Q: The target is a phosphoesterase from Bacillota. Its sequence: MTDSHRSGPESQPPGVSQIIIGVIADTHIPTRARTVPTPVLETFARVNLVIHAGDLTELEVLDELSRLAPVVAVAGNMDSWEVRRKLGETRLLELEGFRIGVLHGHGGYGGVEARVLAAFPEAHCIVFGHTHAPYCERHGGVLLFNPGSPTDRRRQPRASYGLLHLGREIRGEIRYLDGGD

The starting minibinder: MTKEEKEKKKVVKKLKKLHKDFKKSMKKHKKSSSALLELAKFLVINIEQVIFNAEDLSLKELKRFYDGFKENAKKFIKQFKKSEKKQKKKKQ

Backbone model:
């Protein structure tokens, strides 16, 4: 598999060997779990930034994550109107010359991959959620990244969360939670 | 004004002080790496968001956000100092 991705040509990460972003979505607290799972918190204690791609559903998730790193979050379809008003539904961030789009991925017409690509035509990476299914693939040089859900795996074999590694390129990593395994 | 509203105002005052002090620290450590300063701006935005929405947050939520931001600010200041030491070594 050849890697055709967009690099960040305007910068190299000076003075930081690699930026690591913790990625989480579809936590559905408190309906599906009381807190963010401990292994996620332990990993995220060592990241530089946390992205939550929606369906929190309580703001307490964000104050918990904010103890670990700065947080970028968007609202999902299960989040209340007040949460959506505070967070918004999309974010585009720039970090180390990379453009990273964030949205939950709900609504709209067509397949989720096409919708998220259309939402951020200039992104190097697009983080989304909604499906509860982890996904980490490049489409025409753009990394599409869904961390899955750490608390509500649905039909997935295991719950999951993610990391993005910003170096010469953005590399995605899906981490699986051991449901005993 | 209720007891809780008075306590919330105290926490908002702490948040505003933290915001001001952290921005001063970023200016003091301008020679820190550009990556660290970019990341620090996200913390500044997080603090501003909580201050802006303070009326809609409970006292418990405000205290928890404040504690978390304070911890993060400490981590950044340590990193700023470490980054500046590396910059000075490379220059020599």
């Amino acid at each position: 598999m050849t890697d055709s991705h967009r690099s960040g040509p305007e910068s190299q990460p000076p003075g930081v060997s690699q930026i690591i972003i913790g990625v989480i979505a579809d936590t559905h607290i408190p309906t599906r779990a009381r807190t963010v799972p401990t292994p996620v918190l332990e990993t995220f204690a060592r990241v530089n930034l946390v992205i939550h791609a929606g369906d929190l559903t309580e703001l307490e998730v964000l104050d918990e994550l904010s103890r670990l790193a700065p947080v970028v979050a968007v609202a999902g379809n299960m989040d209340s109107w007040e949460v959506r008003r505070k967070l918004g539904e999309t974010r585009l961030l720039e970090l180390e010359g990379f453009r990273i789009g964030v949205l939950h991925g709900h609504g709209g017409y067509g397949g989720v991959e096409a919708r998220v690509l259309a939402a951020f035509p200039e992104a190097h990476c697009i983080v989304f959620g909604h499906t509860h299914a982890p996904y980490c693939e490049r489409h025409g040089g753009v990394l599409l990244f869904n961390p899955g859900s750490p608390t509500d795996r649905r039909r997935q074999p295991r719950a999951s969360y993610g990391l993005l590694h910003l170096g010469r390129e953005i590399r995605g990593e899906i981490r699986y939670l051991d449901g005993g395994d | 004004m209720t007891k809780e509203e008075k306590e919330k105002k105290k926490v908002v005052k702490k948040l505003k002080k933290l915001h001001k002090d952290f921005k001063k620290s970023m200016k003091k450590h301008k020679k820190s790496s550009s990556a660290l300063l970019e990341l620090a701006k996200f913390l500044v935005i997080n603090i501003e968001q909580v201050i802006f929405n303070a009326e809609d947050l409970s006292l418990k939520e405000l205290k928890r956000f404040y504690d978390g931001f304070k911890e993060n600010a400490k981590k950044f200041i340590k990193q700023f100092k470490k980054s500046e030491k590396k910059q000075k070594k490379k220059k020599q």

A: Every structure and every effect on binding here is computed, a prediction rather than a measurement.

Q: What do the binder substitutions F42->I and K75->W do?

A: Predicted binding is far weaker. F42, on helix 2, originally rests against target L49, P70, V72 and L93, while K75, on helix 3, only grazes the target. The new design has no reliable placement, so losing the ring's broad hydrophobic coverage is only a plausible cause.

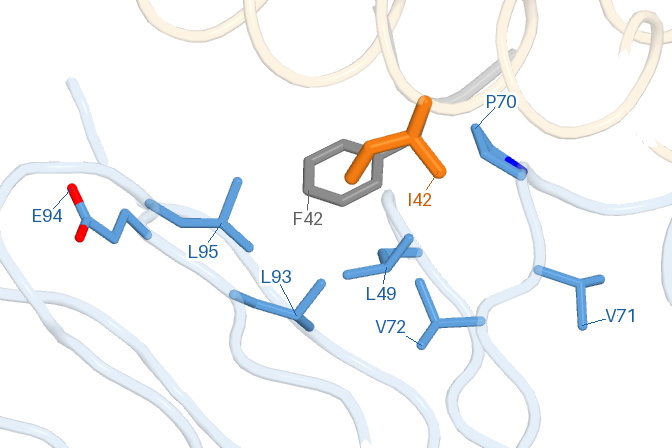
F42->I near target L49, P70, V72 and L93, with the old side chain gray, the new one orange and target residues blue. The close-ups each come from a single predicted structure, whose polar contacts are dashed; only those that persist from model to model count as bonds in the text.

Q: What about N46->Q with K75->R, again from the start?

A: They are expected to reduce affinity sharply. Binder N46 hydrogen-bonds to the backbone of target V71, and a longer amide may not fit that spacing. With no dependable arrangement predicted, the lightly engaged position 75 cannot be excluded.

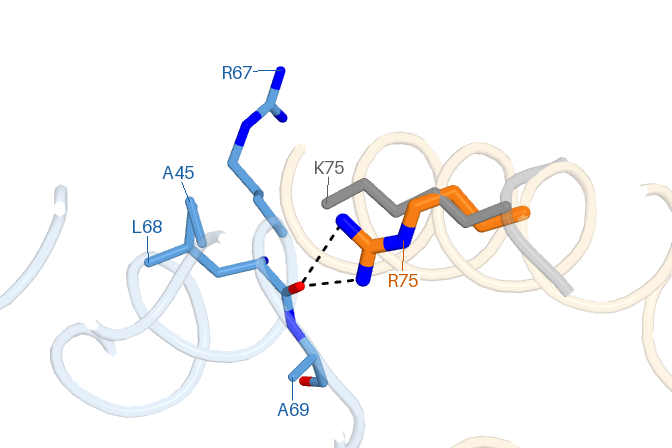
K75->R near target A45, R67, L68 and A69.

Q: And S34->R with I45->E?

A: This pair is expected to enhance affinity, and the design becomes the incumbent. On helix 2, I45 has no lasting contact, whereas E45 forms a salt bridge with target R91. R34, like the serine, only brushes target E96. The new charge pair is the likelier contributor, though the two are not separated.

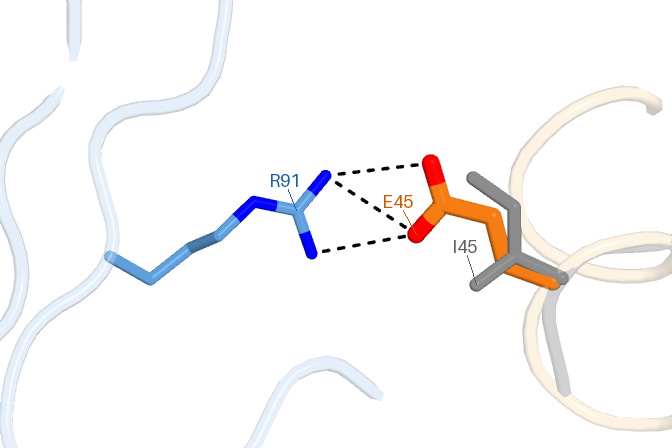
I45->E beside target R91.

Q: How does the incumbent respond to A35->I, F42->L and F65->W?

A: Predicted binding weakens. I35 keeps alanine's contacts with target I19 and E96, and W65 adds target S66 to phenylalanine's L62 and D63. But L42 retains only target L49, suggesting that leucine covers too little of the hydrophobic patch.

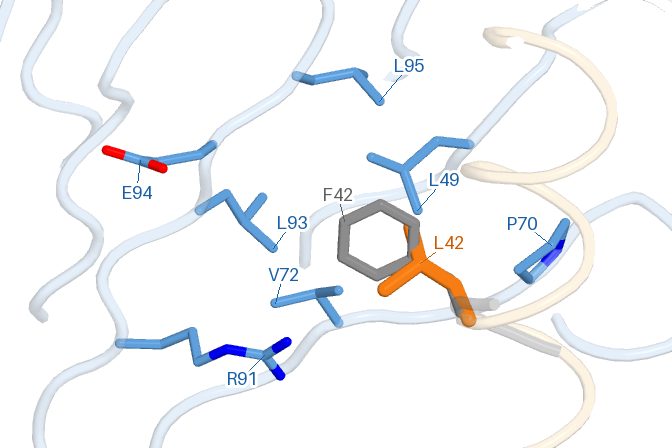
F42->L near target L49, P70, V72 and L93.

Q: What comes of D56->G, R64->H and F65->V?

A: Affinity is expected to fall. Binder D56 and R64 lose their salt bridges to target R85 and D63 respectively, and the smaller V65 no longer reaches target L62. G56 makes a backbone hydrogen bond to target K86, apparently too little compensation.

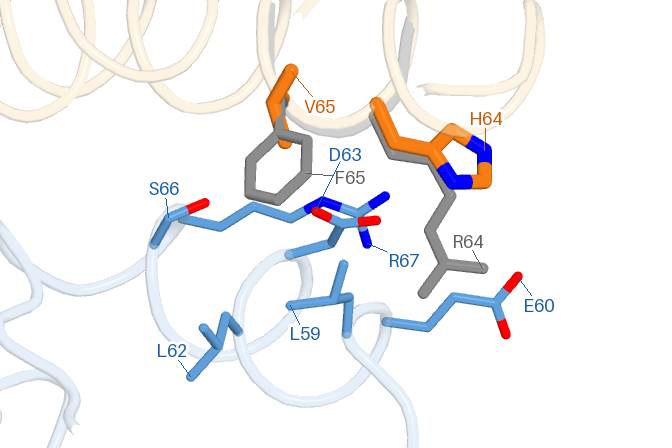
R64->H and F65->V near target L62, D63 and R67.

Q: Suppose the substitutions are E45->Q and N72->W?

A: Predicted binding is much weaker. Neutral Q45 reduces the salt bridge with target R91 to a hydrogen bond. On helix 3, W72 gives up asparagine's hydrogen bond to the target S66 backbone and lies against target L68, A69 and P70. The binder shifts, perhaps to accommodate the bulky ring.

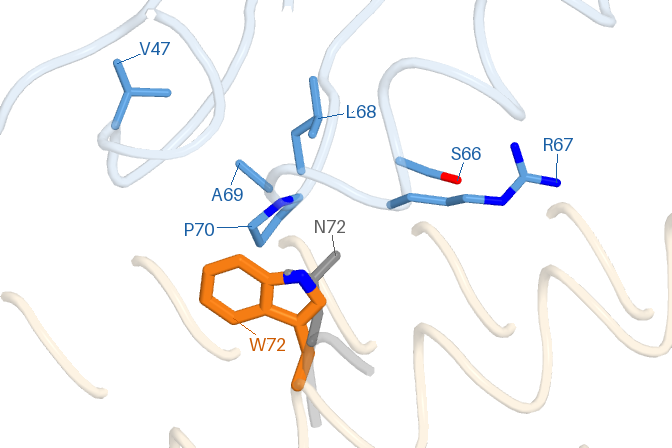
N72->W near target S66, L68, A69 and P70.

Q: How do N46->D, E61->D and D67->K fare?

A: A large loss of affinity is predicted. D46 still hydrogen-bonds to the target V71 backbone, but two previously marginal binder positions now face like charges: D61 near target D63, and K67 near target R67. Repulsion is a reasonable suspect, as is a charge beside the hydrophobic patch, where binder F42 loses target P70.

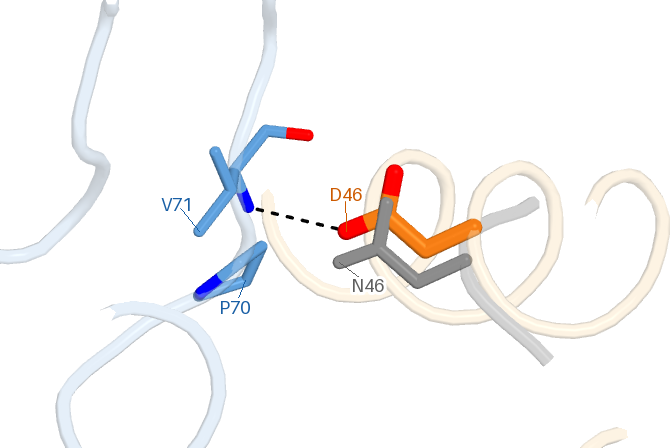
N46->D beside target P70 and V71.

Q: What happens with L57->V and E61->P?

A: They are expected to reduce affinity. Neither position, in the binder's loop and early helix 3, makes much contact before or after. Their neighbors rearrange, however: binder D56 switches from target R85 to K86, and F65 from target L62 to S66. Altered backbone geometry may be responsible.

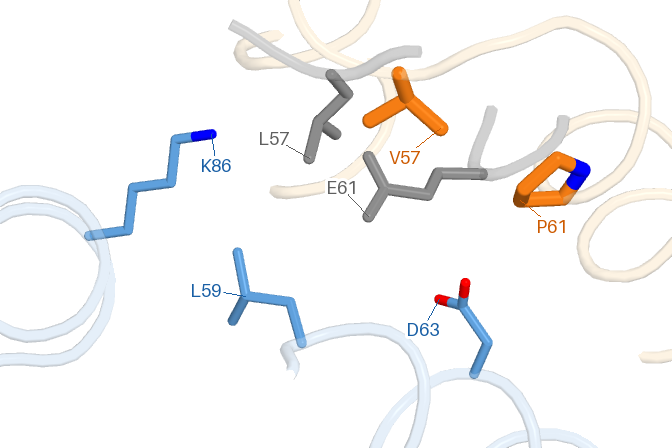
E61->P and L57->V near target L59, D63 and K86.

Q: And F42->W, L43->M and R64->N?

A: Predicted binding drops steeply. The larger W42 trades target P70 for R91, while M43 touches P70 as leucine does. N64 cannot keep the salt bridge to target D63, and binder D56 loses its bridge to target R85. Crowding and lost charge pairs could both contribute.

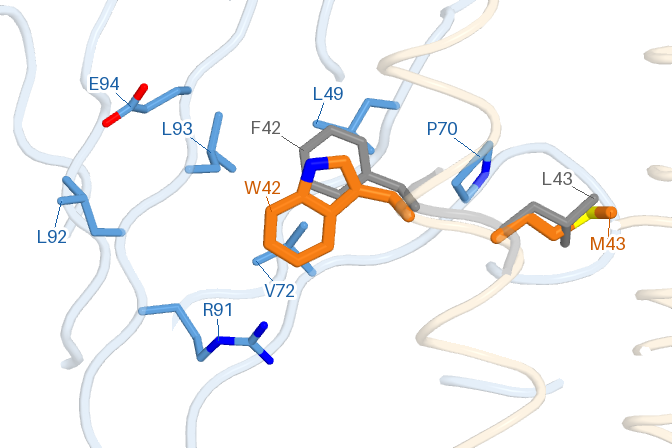
F42->W and L43->M near target L49, P70, V72, R91 and L93.

Q: What is the effect of E38->N with F42->Y?

A: Predicted affinity is about the same, so the incumbent stays. Y42 keeps target L49, V72 and L93, exchanges P70 for L95, and hydrogen-bonds to the target E94 backbone. N38 sheds a like-charge encounter with target E96, but also its backbone hydrogen bond there and most contact with target L95. Gains and losses may cancel.

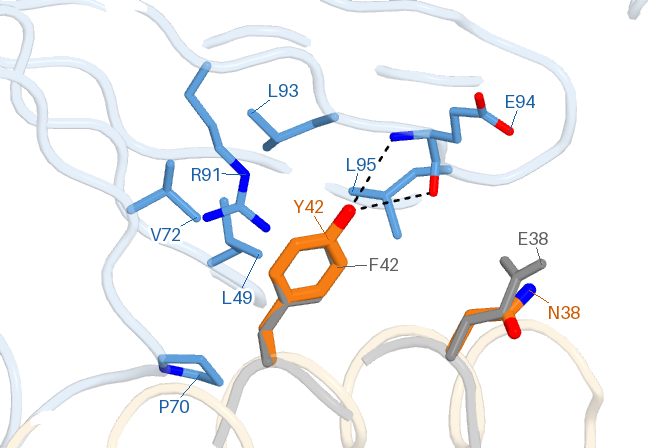
F42->Y and E38->N near target L49, V72, L93, E94 and L95.

Q: What about L39->I, F69->Y and N72->V?

A: Little change in affinity is expected, and none is carried forward. I39 preserves contact with target I19, N48 and L95, and Y69 with target S66. V72 replaces the hydrogen bond to the S66 backbone with packing along target R67, L68, A69 and P70, seemingly an even trade.

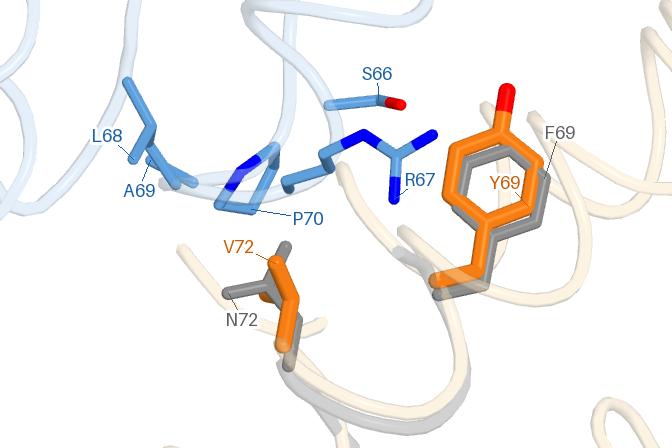
N72->V and F69->Y along target S66 to P70.

Q: How does L43->I with E45->A turn out?

A: Predicted binding is far weaker. I43 still touches target P70, but A45 has no steady partner, so the bridge to target R91 disappears. The starting design also lacks that bridge, so isoleucine's branching near the backbone may matter too.

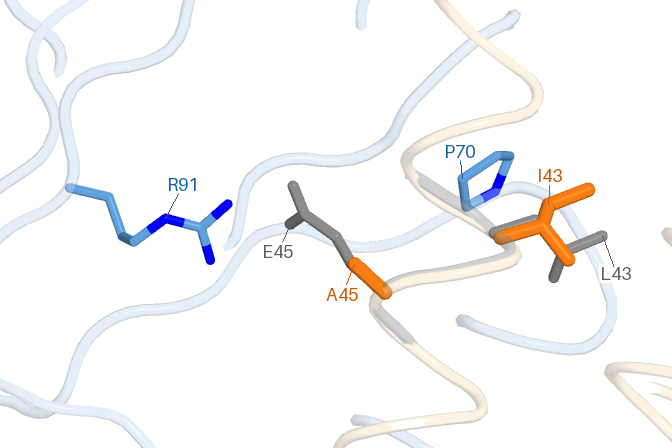
L43->I and E45->A near target P70 and R91.

Q: And E45->P, N46->Y and F76->L?

A: These are expected to reduce affinity greatly. They replace the binder's partners for target R91, V71 and P70 respectively, and no trustworthy complex emerges. Proline could disrupt helix 2 and tyrosine could be too large, but both are inferences.

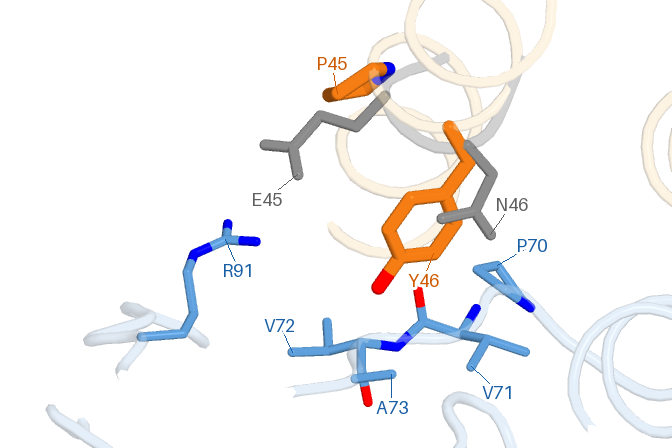
N46->Y and E45->P, laid onto the incumbent's pose, near target V71 and R91.

Q: What do E61->S, F65->R and N72->V do?

A: Predicted binding is stronger, making this the incumbent. S61 hydrogen-bonds to target D63, which glutamate hardly reaches. R65 keeps phenylalanine's packing on target L62 and D63, adding a salt bridge to D63 and a hydrogen bond to the target L59 backbone. V72 lies against target R67, A69 and P70. Since V72 also appears in a design with no gain, better complementarity around D63 is the likelier explanation.

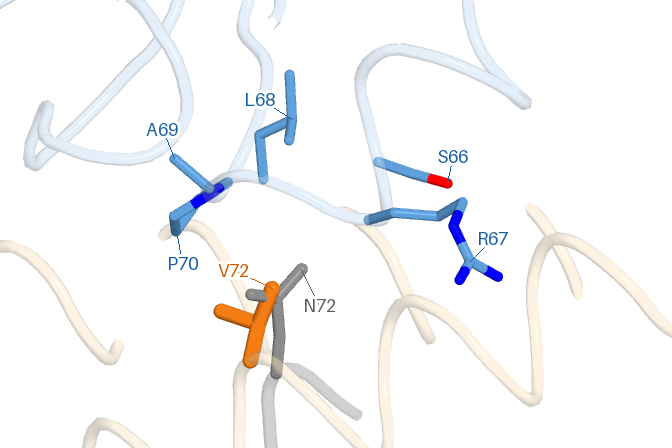
N72->V near target R67, A69 and P70.

Q: From there, what of K6->R, N53->D and F69->N?

A: Predicted affinity is essentially unchanged, and the incumbent stands. Position 6, on helix 1, has no steady contact either way. D53 rests against target K86 as asparagine does, without forming a salt bridge. N69 only skims target S66, hinting that the phenylalanine's packing there is dispensable.

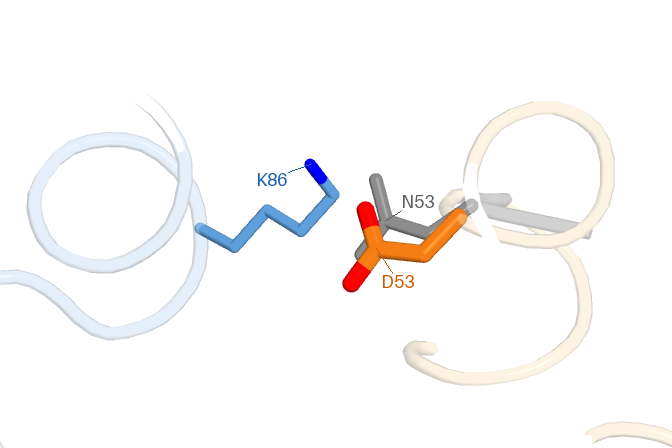
N53->D beside target K86.

Q: And L43->K with E45->Q?

A: Affinity is expected to fall sharply. K43 still touches target P70 and hydrogen-bonds to the target S66 backbone, but brings charge to a nonpolar contact. Q45 again holds target R91 by only a hydrogen bond, and binder V72 loses target A69 and P70. Either substitution could be responsible.

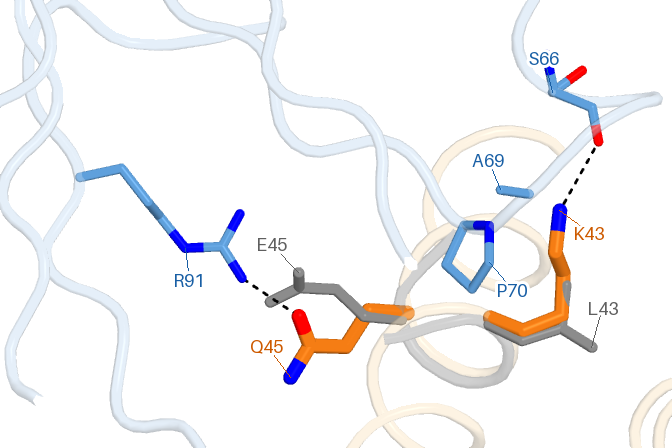
L43->K and E45->Q near target S66, P70 and R91.

Q: Which design is best overall?

A: The one carrying S34->R, I45->E, E61->S, F65->R and N72->V, which has a confidently modelled interface and stronger predicted binding than the start.

Its sequence: MTKEEKEKKKVVKKLKKLHKDFKKSMKKHKKSSRALLELAKFLVENIEQVIFNAEDLSLKSLKRRYDGFKEVAKKFIKQFKKSEKKQKKKKQ

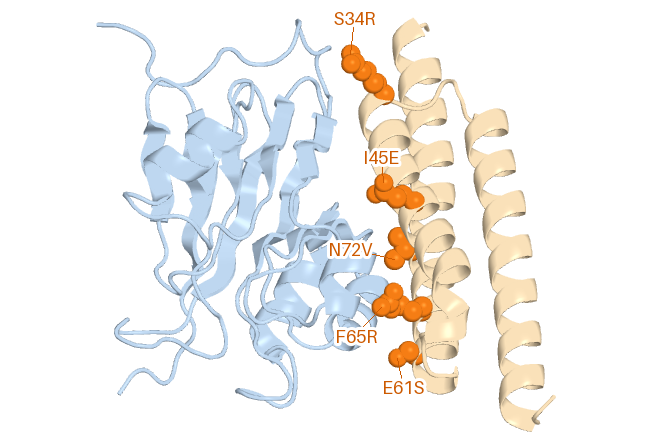
The final complex, with the target pale blue, the binder pale orange and side chains that differ from the start as orange spheres.

Q: What does this target want from a binder?

A: The predictions favor a hydrophobic center flanked by matched charges, although substitutions always come in groups, leaving individual roles inferred. On binder helix 2, position 42 suits phenylalanine, or possibly tyrosine, over target L49, V72 and L93. Position 39 takes leucine or isoleucine against target I19 and L95, and L43 and helix 3's F76 cover target P70. N46 supplies a short, neutral hydrogen-bond partner for the target V71 backbone.

Around that center, the predictions favor acidic binder residues at 45, facing target R91, and at 56, facing target R85 and K86. Target D63 is well served by arginines at 64 and 65 and a small hydroxyl at 61. Position 72 accepts valine or asparagine, and 69 appears tolerant.

Designs with weaker predicted binding suggest what to avoid: aliphatic residues or tryptophan at 42, replacing L43 or N46, removing the charge at 45 or 64, tryptophan at 72, proline in the contacting helices, and like charges facing target D63 or R67.